Student: The site on this bacterial DUF433 domain-containing protein mixes arginines and acidic residues with a few hydrophobic side chains. How can a small helical binder satisfy both kinds of chemistry?

The target: MEEMKTNRDDYGPAVATQYAYIAQADGVRGGHAIIAGTRIGVHDVIGLLQNGETVDSVVTQSFPNLTRAQVYECLAYYEDHRGEIDVLVARQMSRETV

The starting binder: QEFEKRFKKVQEEIKQAFQQFAQEGEPDPEVQRQILQRLSQVESSKDLDEFLDYLIGGSAKGARIYNKIAAQLQ

Predicted structure:
Amino acid sequence: MEEMKTNRDDYGPAVATQYAYIAQADGVRGGHAIIAGTRIGVHDVIGLLQNGETVDSVVTQSFPNLTRAQVYECLAYYEDHRGEIDVLVARQMSRETV
Amino acid sequence: QEFEKRFKKVQEEIKQAFQQFAQEGEPDPEVQRQILQRLSQVESSKDLDEFLDYLIGGSAKGARIYNKIAAQLQ
Repeated sequence: MEEMKTNRDDYGPAVATQYAYIAQADGVRGGHAIIAGTRIGVHDVIGLLQNGETVDSVVTQSFPNLTRAQVYECLAYYEDHRGEIDVLVARQMSRETV
Repeated sequence: QEFEKRFKKVQEEIKQAFQQFAQEGEPDPEVQRQILQRLSQVESSKDLDEFLDYLIGGSAKGARIYNKIAAQLQ
């Protein structure tokens, strides 16, 4: 394993993301983008924010094991992947109308 | 066995979370019943993972329960 020197030129495997905290894993959330090390999808975080929660409430109430940096990276991911995330959020909200 | 240890911890955290919701004056019997019904279908580690995913995406109360479980499984 190479020393971790915060190298901006991380040329890891083609499936590695360019995000510090966001990954995809087989068998986790259908392979959708998640916060690495958790089962929490980017779309879960985006859905909460769109439903009126704040970054503060996400990291203090809903998912207190997440950092603000992880939540902000979900927002950054969302800006680059709106179509993907919007579909996932819509699917999830249609199942949550209980 | 690993599944049974995980499952028991999940059951304990759900029970504690429901007690806490009642203590906060926010019991939601319909949501709690739905969670318990879904939990009763869990028979394997795969089922348990799917149950955790259901909690994450199901509601704010579900997300809180998931967080308590995740803290105990880590």

Tutor: Every structure and binding outcome here comes from computation, not measurement. Initially, binder D53 forms salt bridges with target R29 and R39. Binder D49, L52, I56 and Y66 also meet R39, while binder I56 and A63 rest against target F63.

Student: Is the first mutation, S59P in a binder loop, harmful or helpful?

Tutor: Roughly neutral in the prediction. S59 has no steady target contact, and the proline variant's pose is too uncertain to interpret. We keep serine.

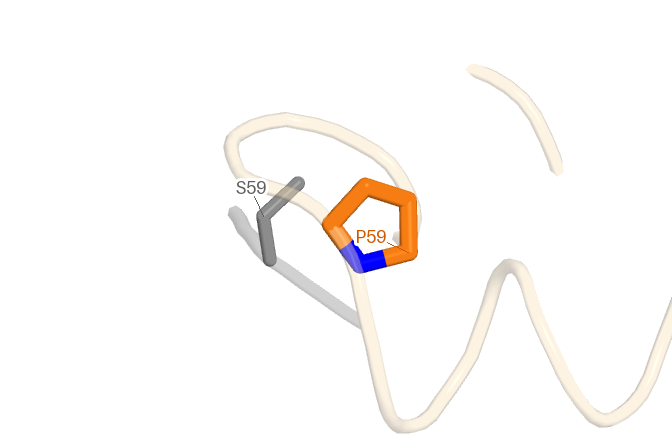
S59P laid onto the earlier pose, with the old side chain gray and the new orange; target residues, blue in close-ups, are too distant to appear. Each close-up shows one of several predicted models, with close polar atoms joined by dashes; the text counts only contacts that most of the models share.

Student: Would Q34L in helix 2 hurt the binder's grip?

Tutor: No, it should improve it, making this the working design. Glutamine has no steady partner, and leucine only grazes target T97, so the benefit may be indirect. Binder Y54, I56 and G57 gain contacts with target E96, I40 and Q92 respectively, while binder L52 loses its contact with target R39, and Y66 its hydrogen bond there.

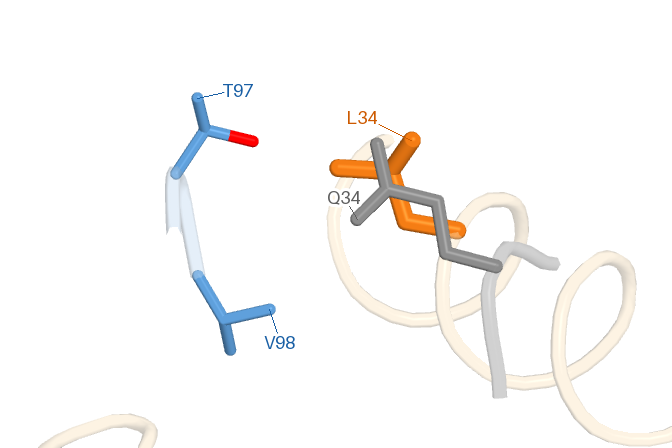
Q34L with target T97 and V98.

Student: Would it bind better or worse after D53N in helix 3?

Tutor: Worse, the model says, with no reliable pose. Asparagine is similar in size but neutral, so it cannot form salt bridges with target R29 and R39, a likely cause. Aspartate stays.

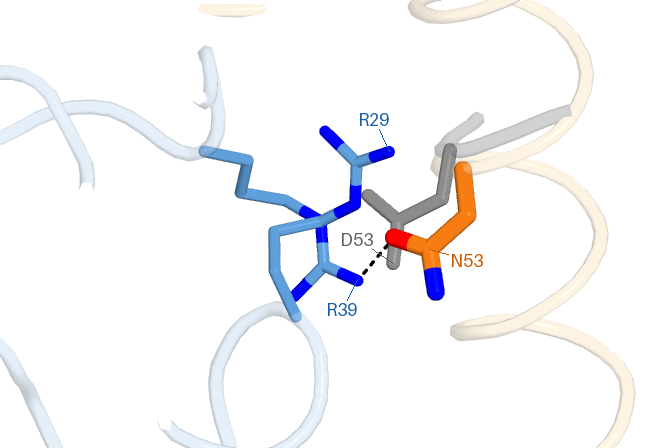
D53N with target R29 and R39.

Student: Does D49Y, also in helix 3, improve affinity?

Tutor: Yes, predicted affinity improves, and we adopt it. Both side chains lie against target R39; a longer one may cover that arginine better. Binder Y54 meanwhile loses its packing against target E96.

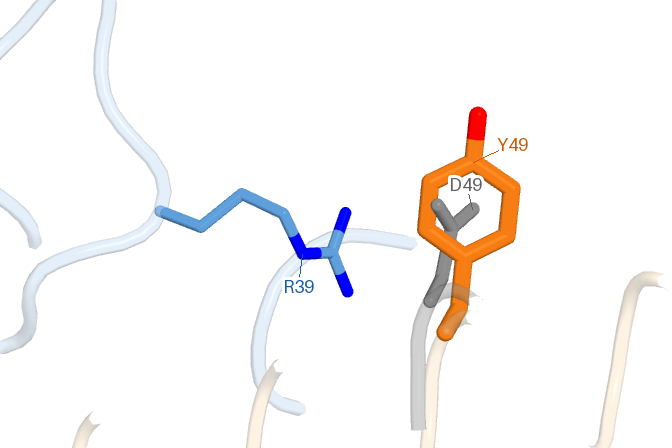
D49Y with target R39.

Student: Is Y54R with A60K an improvement on the working design?

Tutor: No, a large predicted step backward, without a trustworthy pose, so both are dropped. Binder Y54 in helix 3 brushes target R95 and E96; binder A60 in helix 4 brushes target L48, E53 and S62. Arginine might repel R95, or lysine might crowd its neighbors, but this trial cannot separate them.

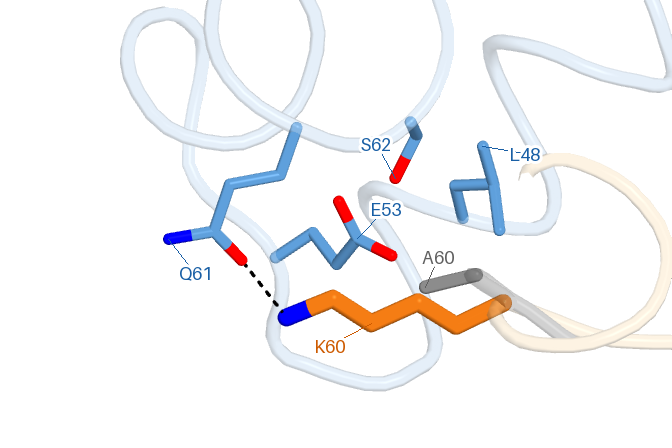
A60K with target L48, E53, Q61 and S62.

Student: Does A63I in helix 4 harm or help the complex?

Tutor: It is predicted to help, and is kept. Alanine meets target S62 and F63; isoleucine also reaches target L48, probably filling that hydrophobic patch better. The gain comes despite binder I56 losing target I40 and binder G57 losing its hydrogen bond to target Q92.

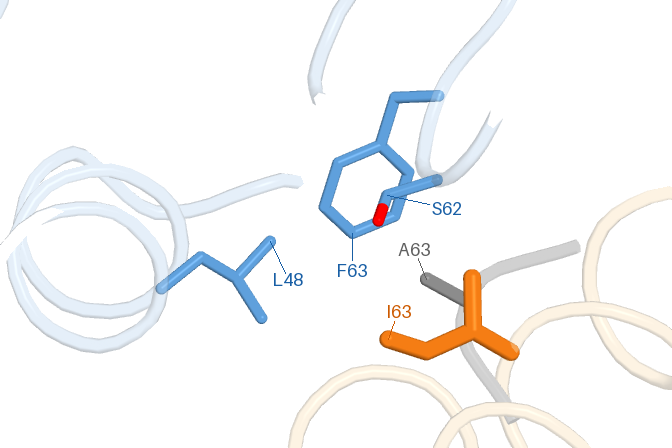
A63I with target L48, S62 and F63.

Student: Would L52I with A70N weaken the grip?

Tutor: No, the modelled grip improves, and both carry forward. Binder position 52 in helix 3 has no lasting contact either way. In helix 4, N70 just reaches target N65, which alanine does not, and binder I56 regains target I40. Neither mutation can be credited alone.

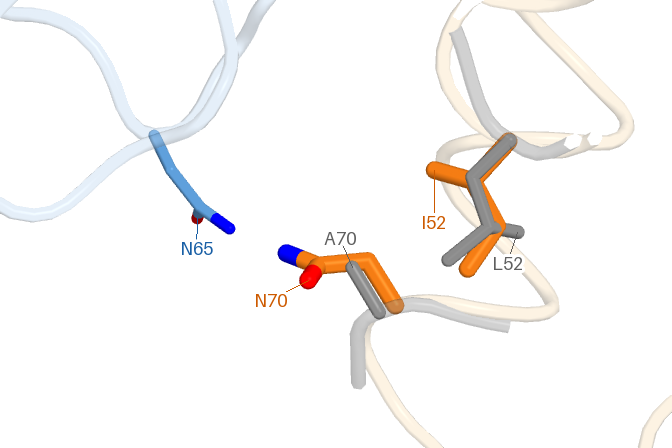
A70N and L52I with target N65.

Student: Better or worse after G57H in helix 3?

Tutor: Far worse, by prediction, with no dependable pose. Glycine sits just within reach of target D44 and Q92, where a histidine ring probably lacks room. Glycine stays.

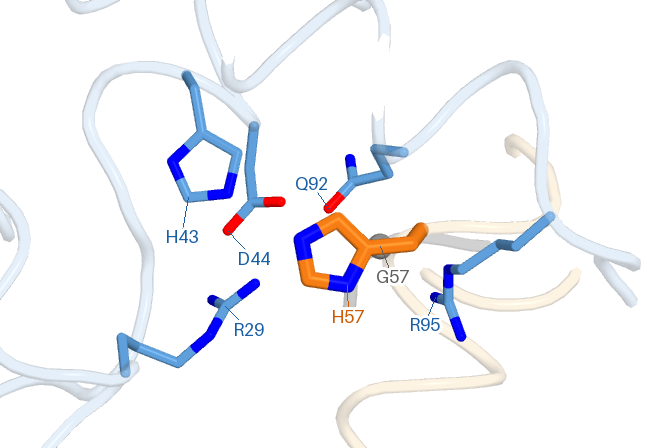
G57H laid onto the earlier pose, with target R29, H43, D44, Q92 and R95.

Student: Do K9I, P29L and E50D together raise affinity?

Tutor: Yes, computed affinity rises, and all three are kept. These binder positions, in helices 1, 2 and 3, have no steady target partners before or after, so contacts don't explain the gain.

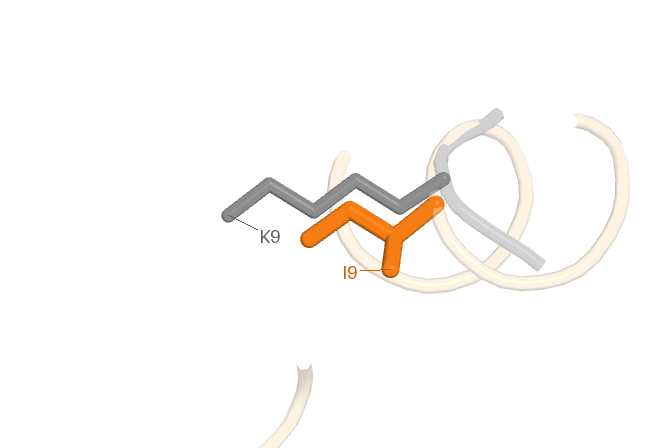
K9I, with no target residue near enough to draw.

Student: Does I35V in helix 2 improve on the working design?

Tutor: No, they are predicted to be roughly equal. Isoleucine leans on target V98 and the shorter valine lets go, suggesting that contact contributes little. We retain isoleucine.

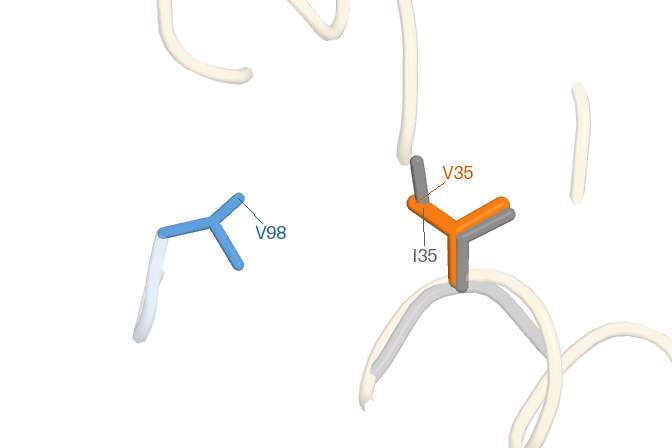
I35V with target V98.

Student: Are K61Q and G62D in helix 4 harmful or helpful?

Tutor: Helpful, the model indicates, and both are adopted. Neither original residue holds the target, nor does binder Q61, but binder D62 forms a salt bridge with target R95. The pose shifts: binder Y54 hydrogen-bonds to R95 through side chain and backbone, and binder R38 to target T97, while binder Y54 and S59 release target V98. The new charge pair is a plausible cause, though it isn't isolated.

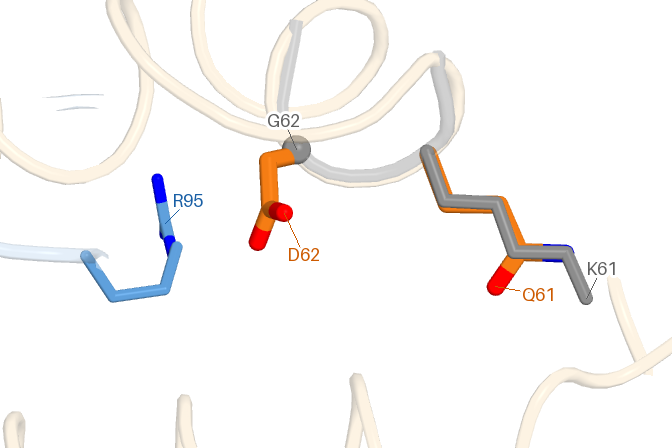
G62D and K61Q with target R95, the old binder laid onto the new pose.

Student: Would N67M in helix 4 loosen the grip?

Tutor: No, predicted binding holds steady. Asparagine hydrogen-bonds to the backbone of target S62; methionine instead lies along target F63, P64 and N65, and binder Y66 gains target I40. Packing seems to offset the lost bond. Asparagine stays.

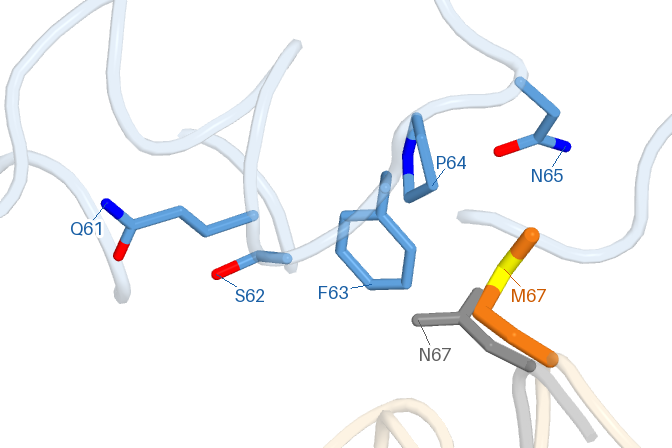
N67M with target Q61, S62, F63, P64 and N65.

Student: Would it bind better or worse with D50P in helix 3?

Tutor: Much worse in the model, so aspartate stays. It only skims target T97, and proline has no steady partner. Proline lacks a backbone NH and may distort the helix: the pose shifts, and hydrogen bonds from binder R38 to target T97 and binder Y54 to target R95 disappear.

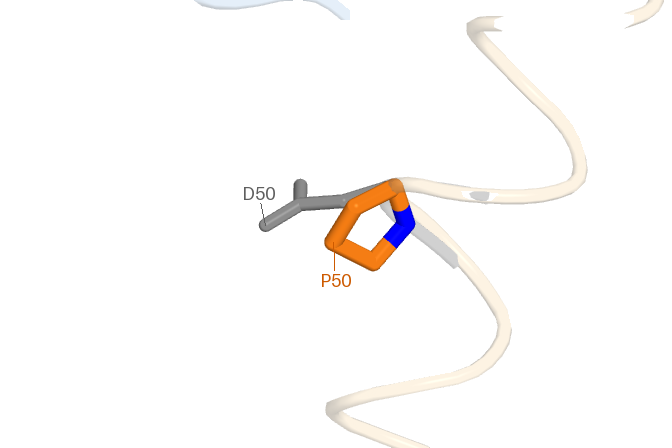
D50P, with no target residue near enough to draw.

Student: Do K46Q, D53Y and D62N together improve affinity?

Tutor: No, predicted affinity drops sharply, the pose is uncertain, and we discard them. Binder K46 in helix 3 has no steady contact, but the other mutations remove the acids paired with target R29, R39 and R95. Those losses probably matter, though their shares are unknown.

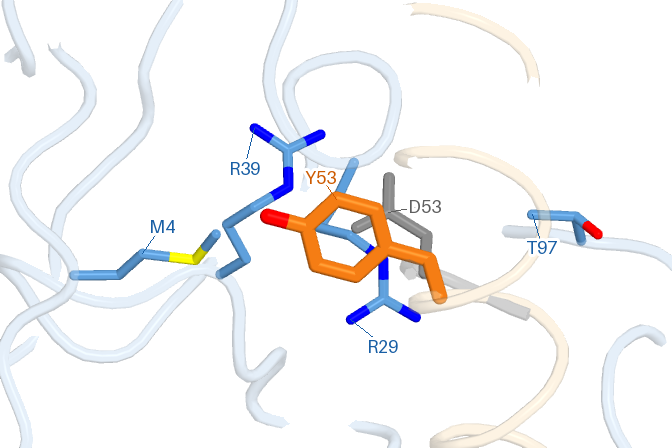
D53Y laid onto the earlier pose, with target M4, R29, R39 and T97.

Student: Is I56T with N67H a step up from the working design?

Tutor: No, a large step down in the prediction, with no credible pose; neither is kept. Binder I56 in helix 3 nestles among target R39, I40, D44 and F63, which smaller, polar threonine may cover poorly. Histidine could also disturb binder N67's bond to target S62. Since methionine is tolerated there, I suspect I56T more, without proof.

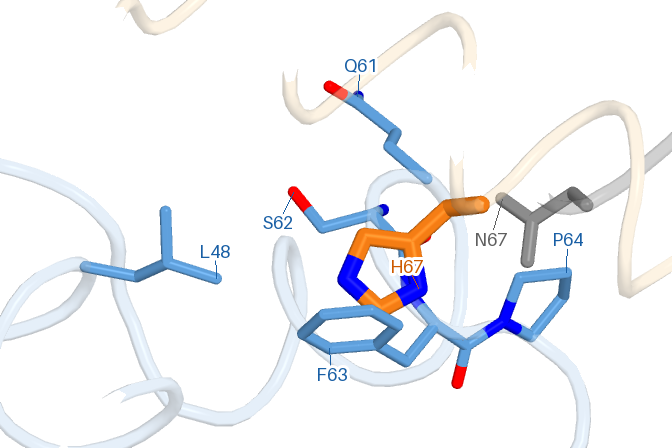
N67H laid onto the earlier pose, with target L48, Q61, S62, F63 and P64.

Student: Is D53E harmful or helpful?

Tutor: Very harmful, by prediction, leaving no reliable pose. Glutamate keeps the charge but adds a methylene. Taken with D53N, this suggests target R29 and R39 need both negative charge and aspartate's short reach. Aspartate remains.

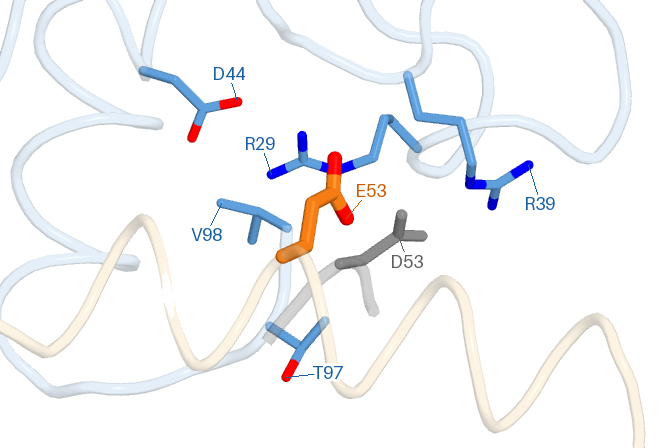
D53E laid onto the earlier pose, with target R29, R39, D44, T97 and V98.

Student: Would Y49E hurt the grip?

Tutor: No, it should hold steady. Tyrosine now touches target D9 and R39; glutamate keeps only R39. Both outreach the original aspartate, so length may matter more than the ring. We keep tyrosine.

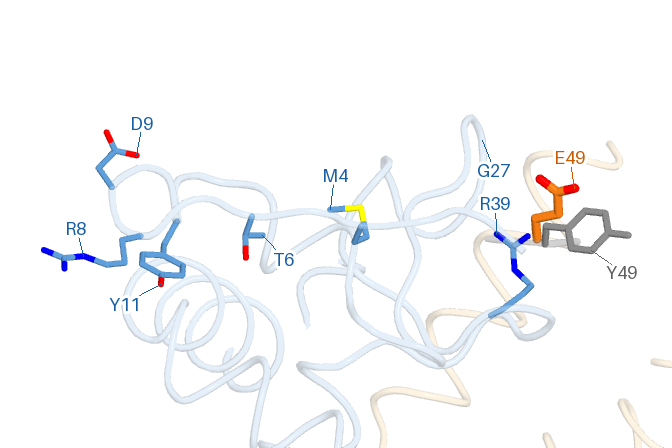
Y49E with nearby target residues, including R8, D9, Y11 and R39.

Student: Better or worse after I63A with Q74L?

Tutor: Far worse, as modelled, so neither is kept. Binder position 74, at the tail, has no steady contact either way, while alanine at 63 loses target L48. The pose shifts, and binder Y54 and G57 lose their backbone hydrogen bonds to target R95, though G57 gains target Q92 and binder N67 gains target P64. Given the earlier A63I result, losing isoleucine is the likelier cause.

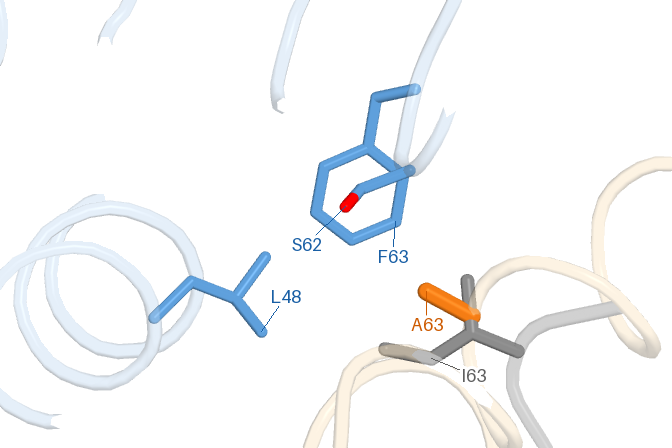
I63A with target L48, S62 and F63.

Student: Which design is best overall, and what does this target want?

Tutor: The best carries K9I, P29L, Q34L, D49Y, E50D, L52I, K61Q, G62D, A63I and A70N. It is predicted to bind far better than the start, with a confidently modelled interface.

Its sequence: QEFEKRFKIVQEEIKQAFQQFAQEGEPDLEVQRLILQRLSQVESSKDLYDFIDYLIGGSAQDIRIYNKINAQLQ

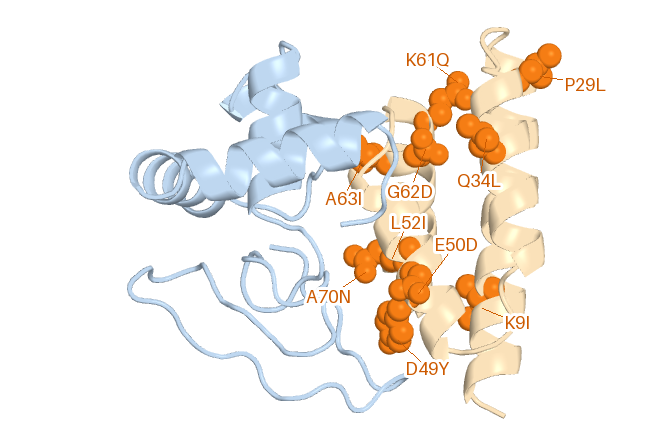
The final complex, with the target pale blue, the binder pale orange and side chains differing from the start as orange spheres.

Tutor: The predictions favor aspartate specifically at binder 53, against target R29 and R39, and isoleucine at binder 63, against target L48 and F63. With less isolated evidence, they favor hydrophobic I56 beside it, and D62 and Y54 engaging target R95. Binder 49 suits tyrosine or glutamate, and binder 67 accepts asparagine or methionine. They argue against bulk at binder G57, proline at 50 in helix 3, and neutralizing or lengthening D53.